The target is large ribosomal subunit protein uL6 from Chlorobium phaeobacteroides. Its site is a patch of β-strands and adjoining loops, where exposed backbone and hydrophobic side chains lie among acidic residues.

Target sequence: MSRIGKMPIPLSNQAKIEITDTDLTVTGPKGKLHQALTPQVIITQEDGVVTVQRIDDSKKAKAMHGLYRVLISNMVEGVTNGFTRKLEIAGVGYRAELKNDFLALTLGYSHMIYFKAPDEITIQVPDQTTILVTGIDKALVGQVAAKIRSFRKPEPYRGKGIKYEGEVIRRKEGKAAGK

The binder is a nanobody (VHH), starting from: EVQLVESGGGLVQPGGSLRLSCAASGFTFKYYVMSWVRQAPGKGLEWIGRILGGGNTKYNPSLKSLVTISRDNSKNTLYLQMNSLRAEDTATYYCARLKSRNIVNPSDGLKQLAYWGQGTTVTVSS

Folding the sequences together gives this model.
């Protein structure tokens, strides 16, 4: 039934797990992540492999089983390789730059937008139309990327705004006629 | 207080069968990995196997064909079923609980065992 939850999670040779009754810590070359543990799952690390088993067949235990499998897998990946989300800016005059600790965005408003990421997140602007959001916490990387995109979501006529890499923007025709 | 009380030991003839019980109290039994360990007279401790709260087992390869570990979480009881007993299976049998619910590198078995019962003696003799 829960085949994904039973599948082993390989540890990289650079990742280490420490477990107590209440906490899980995963340490790797890119940093350290912590996770509170539920009594609904049992975590075994053996021979470089992490296995998550549910305590019983209850609905709650099945849900926690799947959740913790994903959480631990993401923690291992994050502390080993990290996560990066790429954003792309489209639109004449739209641009991004880094100013000290702030991401500065020119997005066609009457003012610039300044954004400061949490300390755990690194923002890079390799060119004025590309924003890289990097960190070891997958959920936080996603949240920060989504926040940045929200400053000017892509519009349907010309696709202007901030989009995720590879995001398909549904475009509409008949633009100038409705002006 | 964690308490583990073994029972069911005694004298049994070679080829016989015996089921040992371990009554657990003082902790939430179903959350913890439990183990069986034995010590033959004049010998060191020998890990028999362990069982997770959900029932998954792992055994000492040299004893795998002899033993079956089970648990009843509703009765807070751990069991060891032994079959085809031999004279060399004469030992004191201990119920033990791991220090924490979760296992890191359990292949040794003995190093992570923090709470022990007083043991029950099994004698296999004609």
């Amino acid at each position: 039934m829960s085949r994904i939850g039973k599948m082993p999670i390989p540890l990289s040779n650079q990742a280490k797990i420490e477990i107590t009754d209440t906490d899980l810590t995963v340490t790797g070359p890119k940093g350290k992540l912590h996770q509170a543990l539920t009594p609904q799952v049992i975590i075994t690390q053996e021979d470089g492999v992490v296995t998550v088993q549910r305590i019983d067949d209850s609905k709650k235990a099945k849900a926690m089983h799947g959740l913790y499998r994903v959480l631990i897998s993401n923690m291992v990946e994050g502390v080993t390789n990290g996560f990066t989300r790429k954003l792309e800016i489209a639109g004449v005059g739209y641009r991004a730059e880094l100013k000290n600790d702030f991401l500065a965005l020119t997005l066609g408003y009457s003012h610039m937008i300044y954004f400061k990421a949490p300390d755990e997140i690194t923002i890079q602007v390799p060119d004025q139309t590309t924003i890289l959001v990097t960190g070891i916490d997958k959920a936080l990387v996603g949240q920060v990327a989504a926040k940045i995109r929200s400053f000017r979501k892509p519009e349907p006529y010309r696709g202007k705004g901030i989009k995720y890499e590879g995001e398909v923007i549904r475009r509409k025709e008949g633009k100038a006629a409705g002006k | 207080e964690v308490q583990l009380v073994e029972s069911g030991g005694g004298l049994v003839q070679p080829g016989g069968s015996l089921r040992l019980s371990c009554a657990a109290s003082g902790f939430t039994f179903k959350y913890y990995v439990m183990s069986w360990v034995r010590q033959a007279p004049g010998k060191g401790l020998e890990w028999i196997g362990r069982i997770l709260g959900g029932g998954n087992t792992k055994y000492n390869p040299s004893l795998k064909s002899l033993v079956t570990i089970s648990r009843d979480n509703s009765k807070n009881t751990l069991y060891l079923q032994m079959n085809s007993l031999r004279a060399e299976d004469t030992a004191t049998y201990y119920c033990a609980r791991l220090k924490s619910r979760n296992i890191v590198n359990p292949s040794d078995g003995l190093k992570q065992l923090a709470y022990w019962g007083q043991g029950t003696t099994v004698t296999v003799s004609s």

Numbering runs sequentially along each chain, with no antibody scheme. None of these nanobodies has been made or assayed, so all structures and outcomes are predictions.

Initially, the binder's CDR3 loop pairs with the backbone of target I43 and Q45 and reaches D21. CDR1 touches target P39 and I55, and CDR2 forms a salt bridge with E46. Each step edits the template, the best design so far, and is judged against it.

## Step 1: S100Y/N105S

In CDR3, S100 grazes target T20 and D21, while N105 hydrogen-bonds to Q45. Predicted affinity is essentially unchanged, and the template stays. Y100 rests against T20 and D21, and S105 keeps the backbone pairing with Q45, which suggests that neither original side chain is essential.

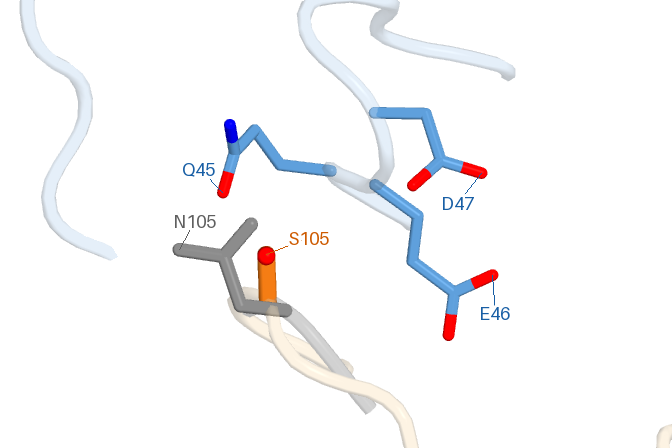
N105S beside target Q45, E46 and D47, with the old side chain gray, the new one orange and target residues blue. In every panel, a dashed line is a polar contact in that particular model; the description keeps to bonds found in a majority of the models.

## Step 2: G54N/I103S

G54 in CDR2 only brushes target I55. I103 in CDR3 lies against T44 and pairs with the backbone of I43 and Q45. Predicted affinity increases greatly, and both edits enter the template.

N54 fits against target I42 and I55 and hydrogen-bonds to Q53 and the R54 backbone. S103 keeps the pairing but gives up T44, which binder L52 now touches. A small amide filling the space left by glycine plausibly explains the gain, though the edits are not tested separately.

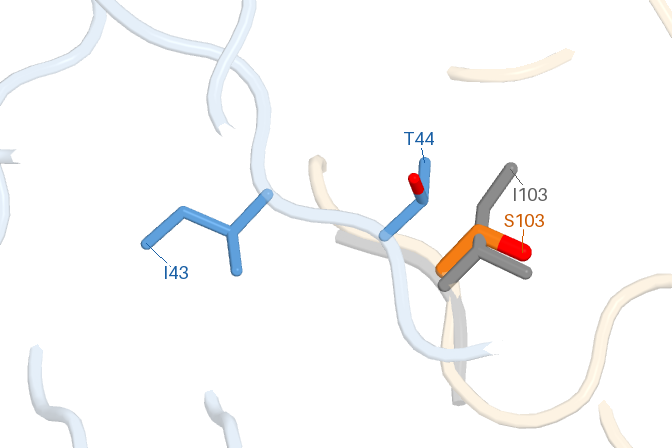
I103S beside target I43 and T44.

## Step 3: N54E/P106N

N54 bridges target I42, Q53, R54 and I55, and P106 in CDR3 leans on E46. By the model, this variant is less likely to bind and is dropped. E54 retains only Q53, while N106 scarcely reaches Q45 and E46. A longer, charged side chain may fit poorly by the two isoleucines, but either edit could be responsible.

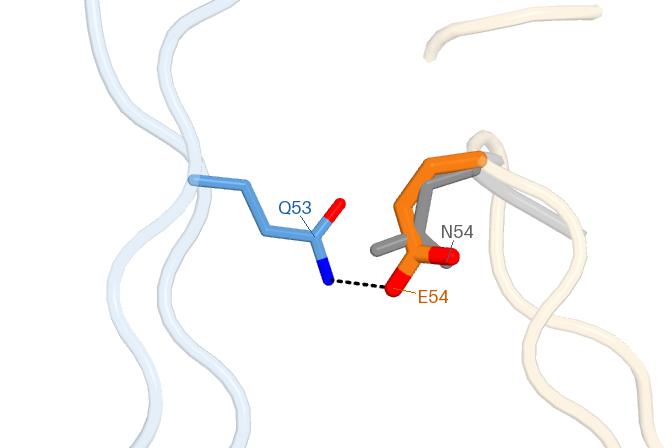
N54E near target Q53, with the old binder overlaid on the new pose.

## Step 4: R101Y

R101 in CDR3 hydrogen-bonds with target D21 and lies against P39. Predicted affinity holds about level, so arginine stays. The pose shifts: Y101 meets target T22, L37, T38 and P39, and binder K99 forms a salt bridge with D21. Binder L52 loses target I42 and T44, so gains in one loop may offset losses in another.

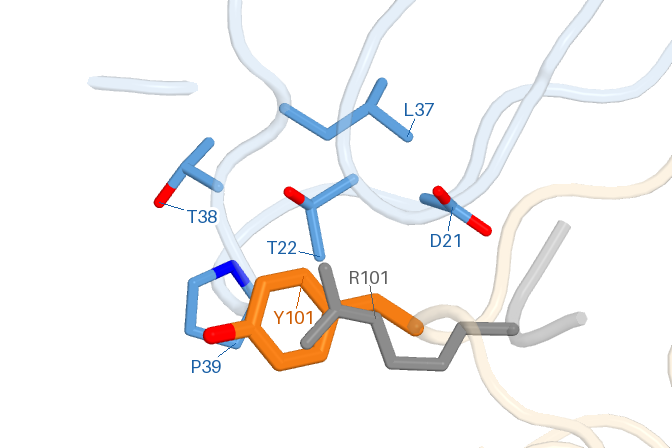
R101Y among target D21, T22, L37, T38 and P39.

## Step 5: R101P/P106D

The edits replace R101, on target D21 and P39, and P106, on E46. The variant is more likely to bind, by the model, and becomes the template.

P101 still touches D21, and D106 adds a backbone hydrogen bond with target Q45. Binder N102 moves from target I19 toward P39, V41 and I42. Unlike proline, aspartate has a backbone NH to donate, which may let CDR3 realign along the target strand.

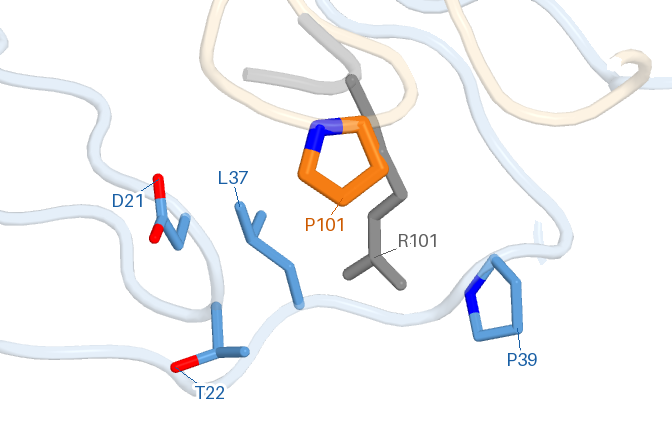
R101P near target D21, T22, L37 and P39.

## Step 6: N105T

N105 now rests against target Q45. With threonine, predicted affinity hardly moves, and the edit is not kept. T105 also reaches target I17, but binder D106 loses its backbone bond to Q45, and the two effects may cancel.

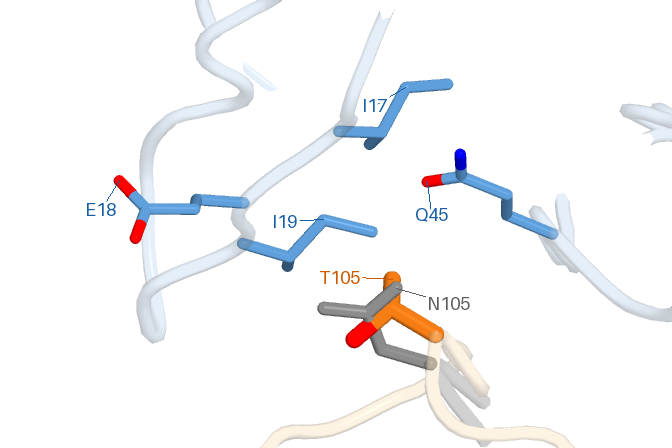
N105T beside target I17, E18, I19 and Q45.

## Step 7: D106P

D106, paired with the backbone of target Q45, returns to proline. Predicted affinity decreases, so aspartate stays. P106 touches E46 without pairing, binder N102 loses target P39 and V41, and binder K58 loses a salt bridge with D47. This single edit shows that position 106 matters here, probably in part because proline interrupts the backbone pairing.

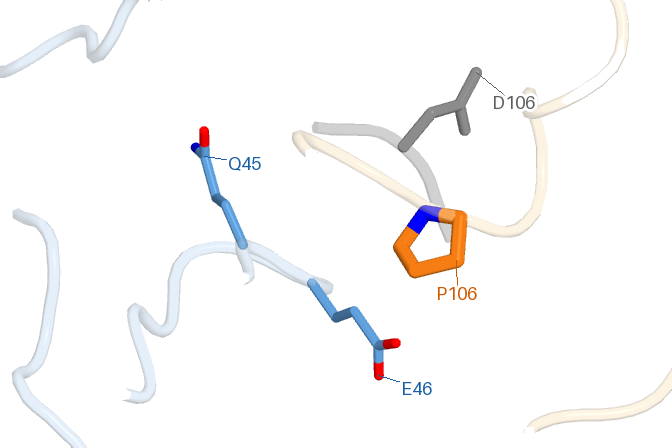
D106P beside target Q45 and E46.

## Step 8: N56F/P101R

N56 in CDR2 touches target Q53, and P101 touches D21. Predicted affinity probably decreases, and the template stands.

In a shifted pose, F56 contacts target M1, K6 and Q53, and R101 makes hydrogen bonds and a salt bridge with D21. Binder N102 again loses P39 and V41, so the added contacts may come at the expense of the loop's alignment. Neither edit can be singled out.

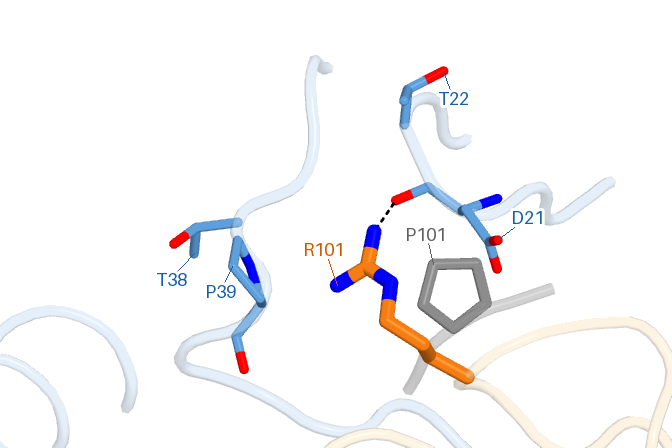
P101R near target D21, T22, T38 and P39.

## Step 9: G109I

G109 in CDR3 has no lasting contact with the target. Predicted affinity increases slightly, and I109 joins the template, although it has no such contact either. Binder S107 gains a hydrogen bond to the target D47 backbone, while binder R50 and K58 lose salt bridges to E46 and D47, respectively. The contacts do not explain the gain; replacing glycine may stiffen the loop.

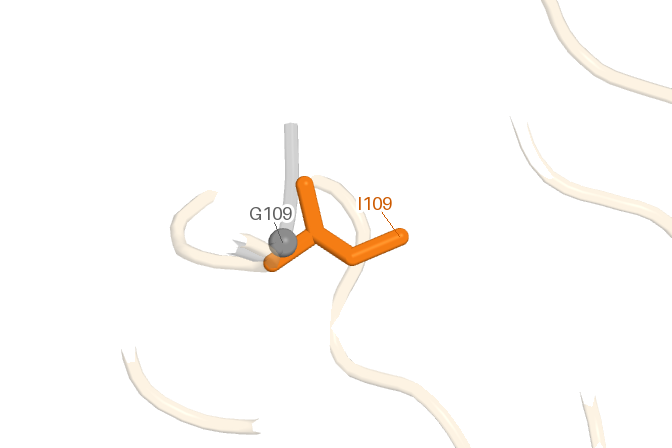
G109I, with no target residue near enough to draw.

## Step 10: K30N

K30 in CDR1 lies against target I55 and forms a salt bridge with D56. The variant is about as likely to bind, by the model, and lysine stays. N30 loses the bridge and only skims I55, suggesting that this charge pair contributes little.

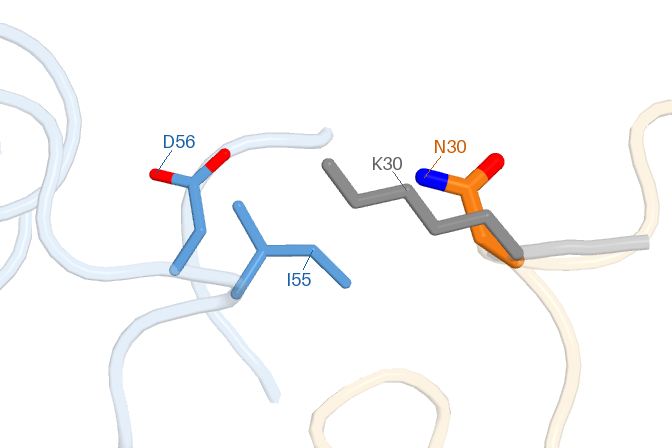
K30N near target I55 and D56.

## Step 11: N102W/V104T

N102 touches target I42 and bonds to the backbone of P39 and I43. V104 covers T44 and pairs with I43 and Q45. Predicted affinity is much the same, and neither edit is kept.

W102 spreads over target T22, L37, T38 and P39, while T104, branched like valine, keeps the same contacts. Both preserve the strand pairing, which likely explains the tolerance.

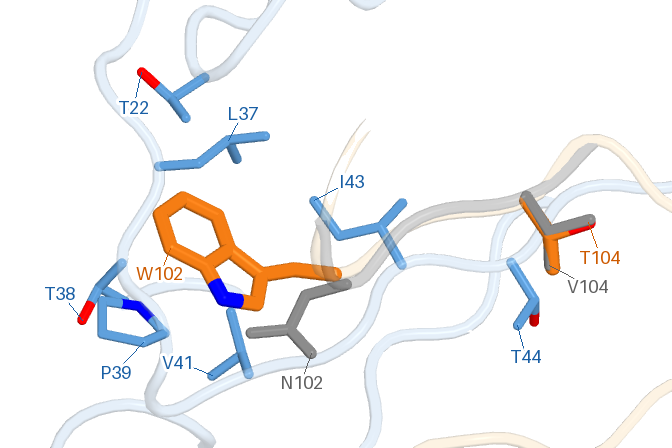
N102W/V104T among target T22, L37, T38, P39, V41, I43 and T44.

## Step 12: N105Q/D106Y

N105 touches target Q45, and D106 pairs with the Q45 backbone while sitting near the like-charged E46. By the model, the variant is less likely to bind and is set aside.

Q105 hydrogen-bonds to Q45 and the I17 backbone, and Y106 keeps the pairing. Binder S107 loses its bond to D47, but salt bridges form elsewhere, so the contacts offer no clear cause. Keeping the backbone bond and removing a like charge is evidently not enough.

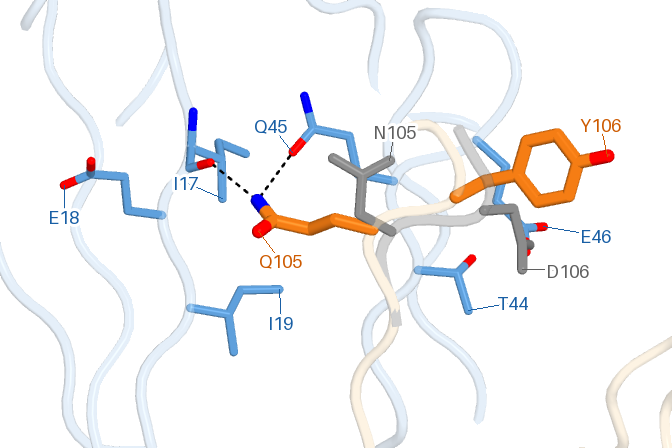
N105Q/D106Y beside target I17 to I19 and T44 to E46.

## Step 13: K30Y

K30, on target I55 and D56, becomes tyrosine. Predicted affinity shows no real change, and the template stays. Y30 keeps the I55 contact and replaces the salt bridge with a hydrogen bond, again suggesting that the positive charge is dispensable.

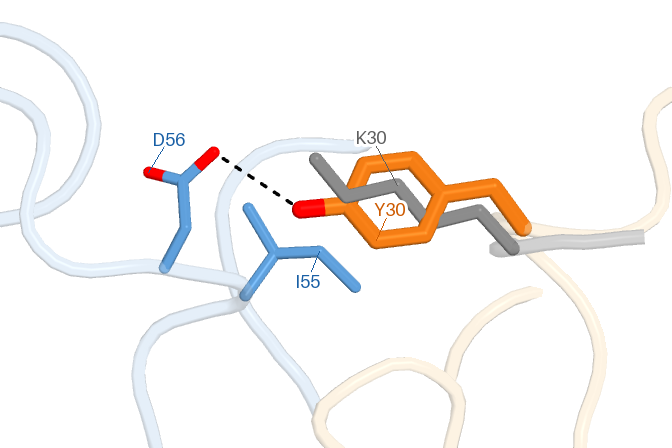
K30Y beside target I55 and D56.

## Step 14: L52Y/K99E

L52 in CDR2 sits on target I42 and T44, while K99 in CDR3 just reaches D21. Predicted affinity decreases sharply, and both edits are discarded.

Y52 keeps only I42, and E99 brings a negative charge close to D21. Binder V104 also loses T44, and P101 loses D21. Crowding by the ring and charge repulsion are both plausible, and their shares cannot be separated.

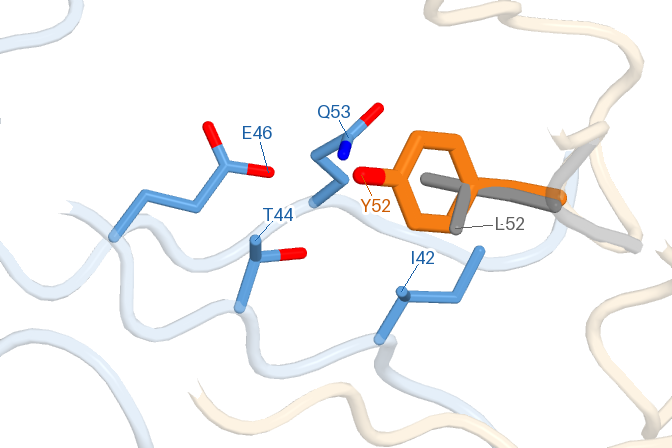
L52Y among target I42, T44, E46 and Q53.

## Step 15: L52E/N102M

L52 covers target I42 and T44, and N102 contacts P39, I42 and I43. This variant is far less likely to bind, by the model, and is dropped. No reliable pose emerges, so new contacts cannot be assigned. Placing a carboxylate against hydrophobic I42 may be costly, though this step does not isolate it.

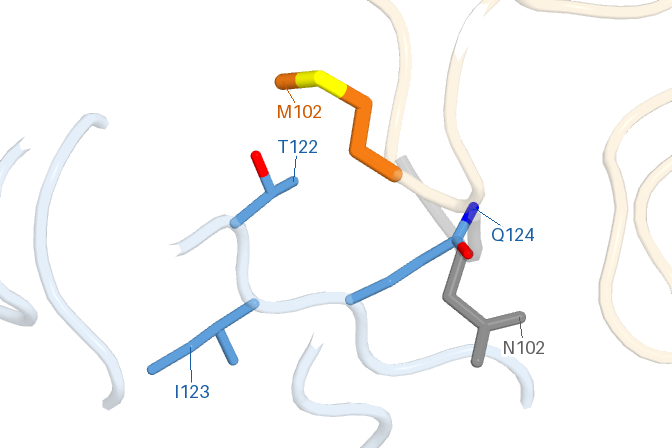
N102M with target T122, I123 and Q124, the old binder overlaid on the new pose.

## Step 16: K58Q

K58 in CDR2 forms a salt bridge with target E46. Predicted affinity decreases steeply with this one edit, so lysine stays. The binder can no longer be placed with confidence. Glutamine is polar but neutral, so the positive charge is probably what this acidic stretch requires.

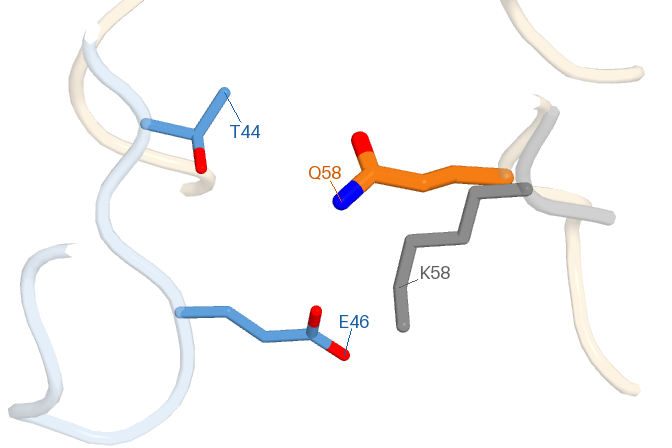
K58Q near target T44 and E46.

## Step 17: N54I/N102D

N54 hydrogen-bonds to target Q53 and R54 beside I42 and I55, and N102 bonds to the backbone of P39 and I43. By the model, the variant is much less likely to bind, and the template stands.

The pose is too uncertain to interpret. Isoleucine cannot make side-chain hydrogen bonds, and aspartate would put a charge near backbone carbonyls and I42. Either could account for the loss.

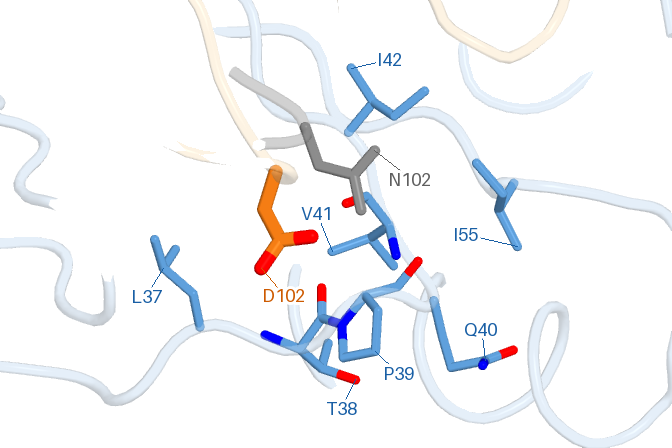
N102D near target L37 to I42 and I55.

## Step 18: Y31F/N102M

Y31 in CDR1 rests on target P39 and I55, while N102 engages P39, I42 and I43. Predicted affinity stays roughly even, and the edits are not adopted. F31 keeps P39, and M102 touches P39 and V41 while still pairing with I43. Methionine's acceptance here points to L52E as the likelier cause of the loss in step 15.

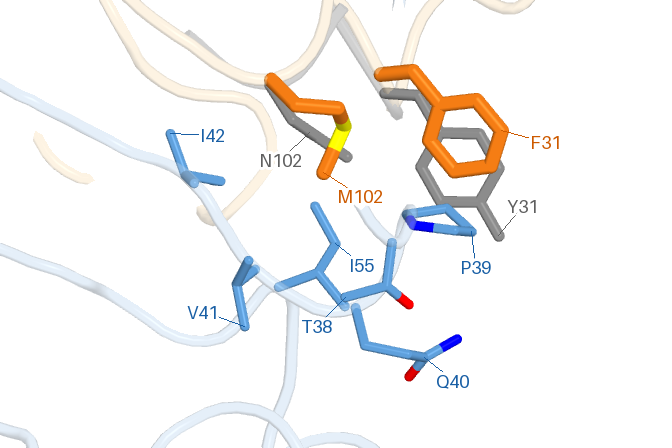
Y31F/N102M beside target T38 to I42 and I55.

## What the target wants

The best design carries G54N/R101P/I103S/P106D/G109I: EVQLVESGGGLVQPGGSLRLSCAASGFTFKYYVMSWVRQAPGKGLEWIGRILGNGNTKYNPSLKSLVTISRDNSKNTLYLQMNSLRAEDTATYYCARLKSPNSVNDSDILKQLAYWGQGTTVTVSS

Its predicted affinity is far above that of the start, and its modelled interface is moderately confident.

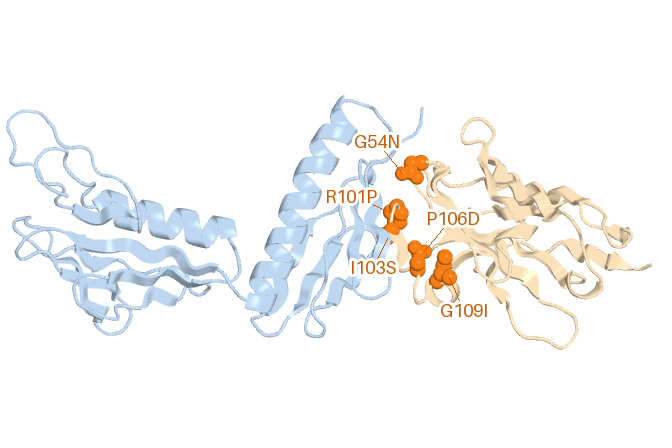
The final complex, with the target pale blue, the binder pale orange and side chains that differ from the start as orange spheres.

The predictions favor a CDR3 whose backbone pairs with target I43 and Q45 through binder positions 102, 104 and 106. Side chains there have some freedom: asparagine, tryptophan or methionine at 102, and valine or threonine at 104. Aspartate is preferred to proline at 106, and isoleucine at 109 helps slightly. P101 and S103 belong to the best design, but neither edit is tested alone.

CDR2 appears more demanding. The predictions favor a positive charge at 58 facing target E46 and, on the evidence of paired edits, leucine at 52 over I42 and T44 and a small amide at 54 reaching Q53 and the R54 backbone. Binder positions 30, 100 and 105 accept some alternatives, and phenylalanine can replace tyrosine at 31.

The models most clearly disfavor neutralizing K58 or placing proline at 106. Paired edits also argue against acidic residues at 52, 54, 99 or 102, tyrosine at 52, isoleucine at 54, and the N105Q/D106Y combination.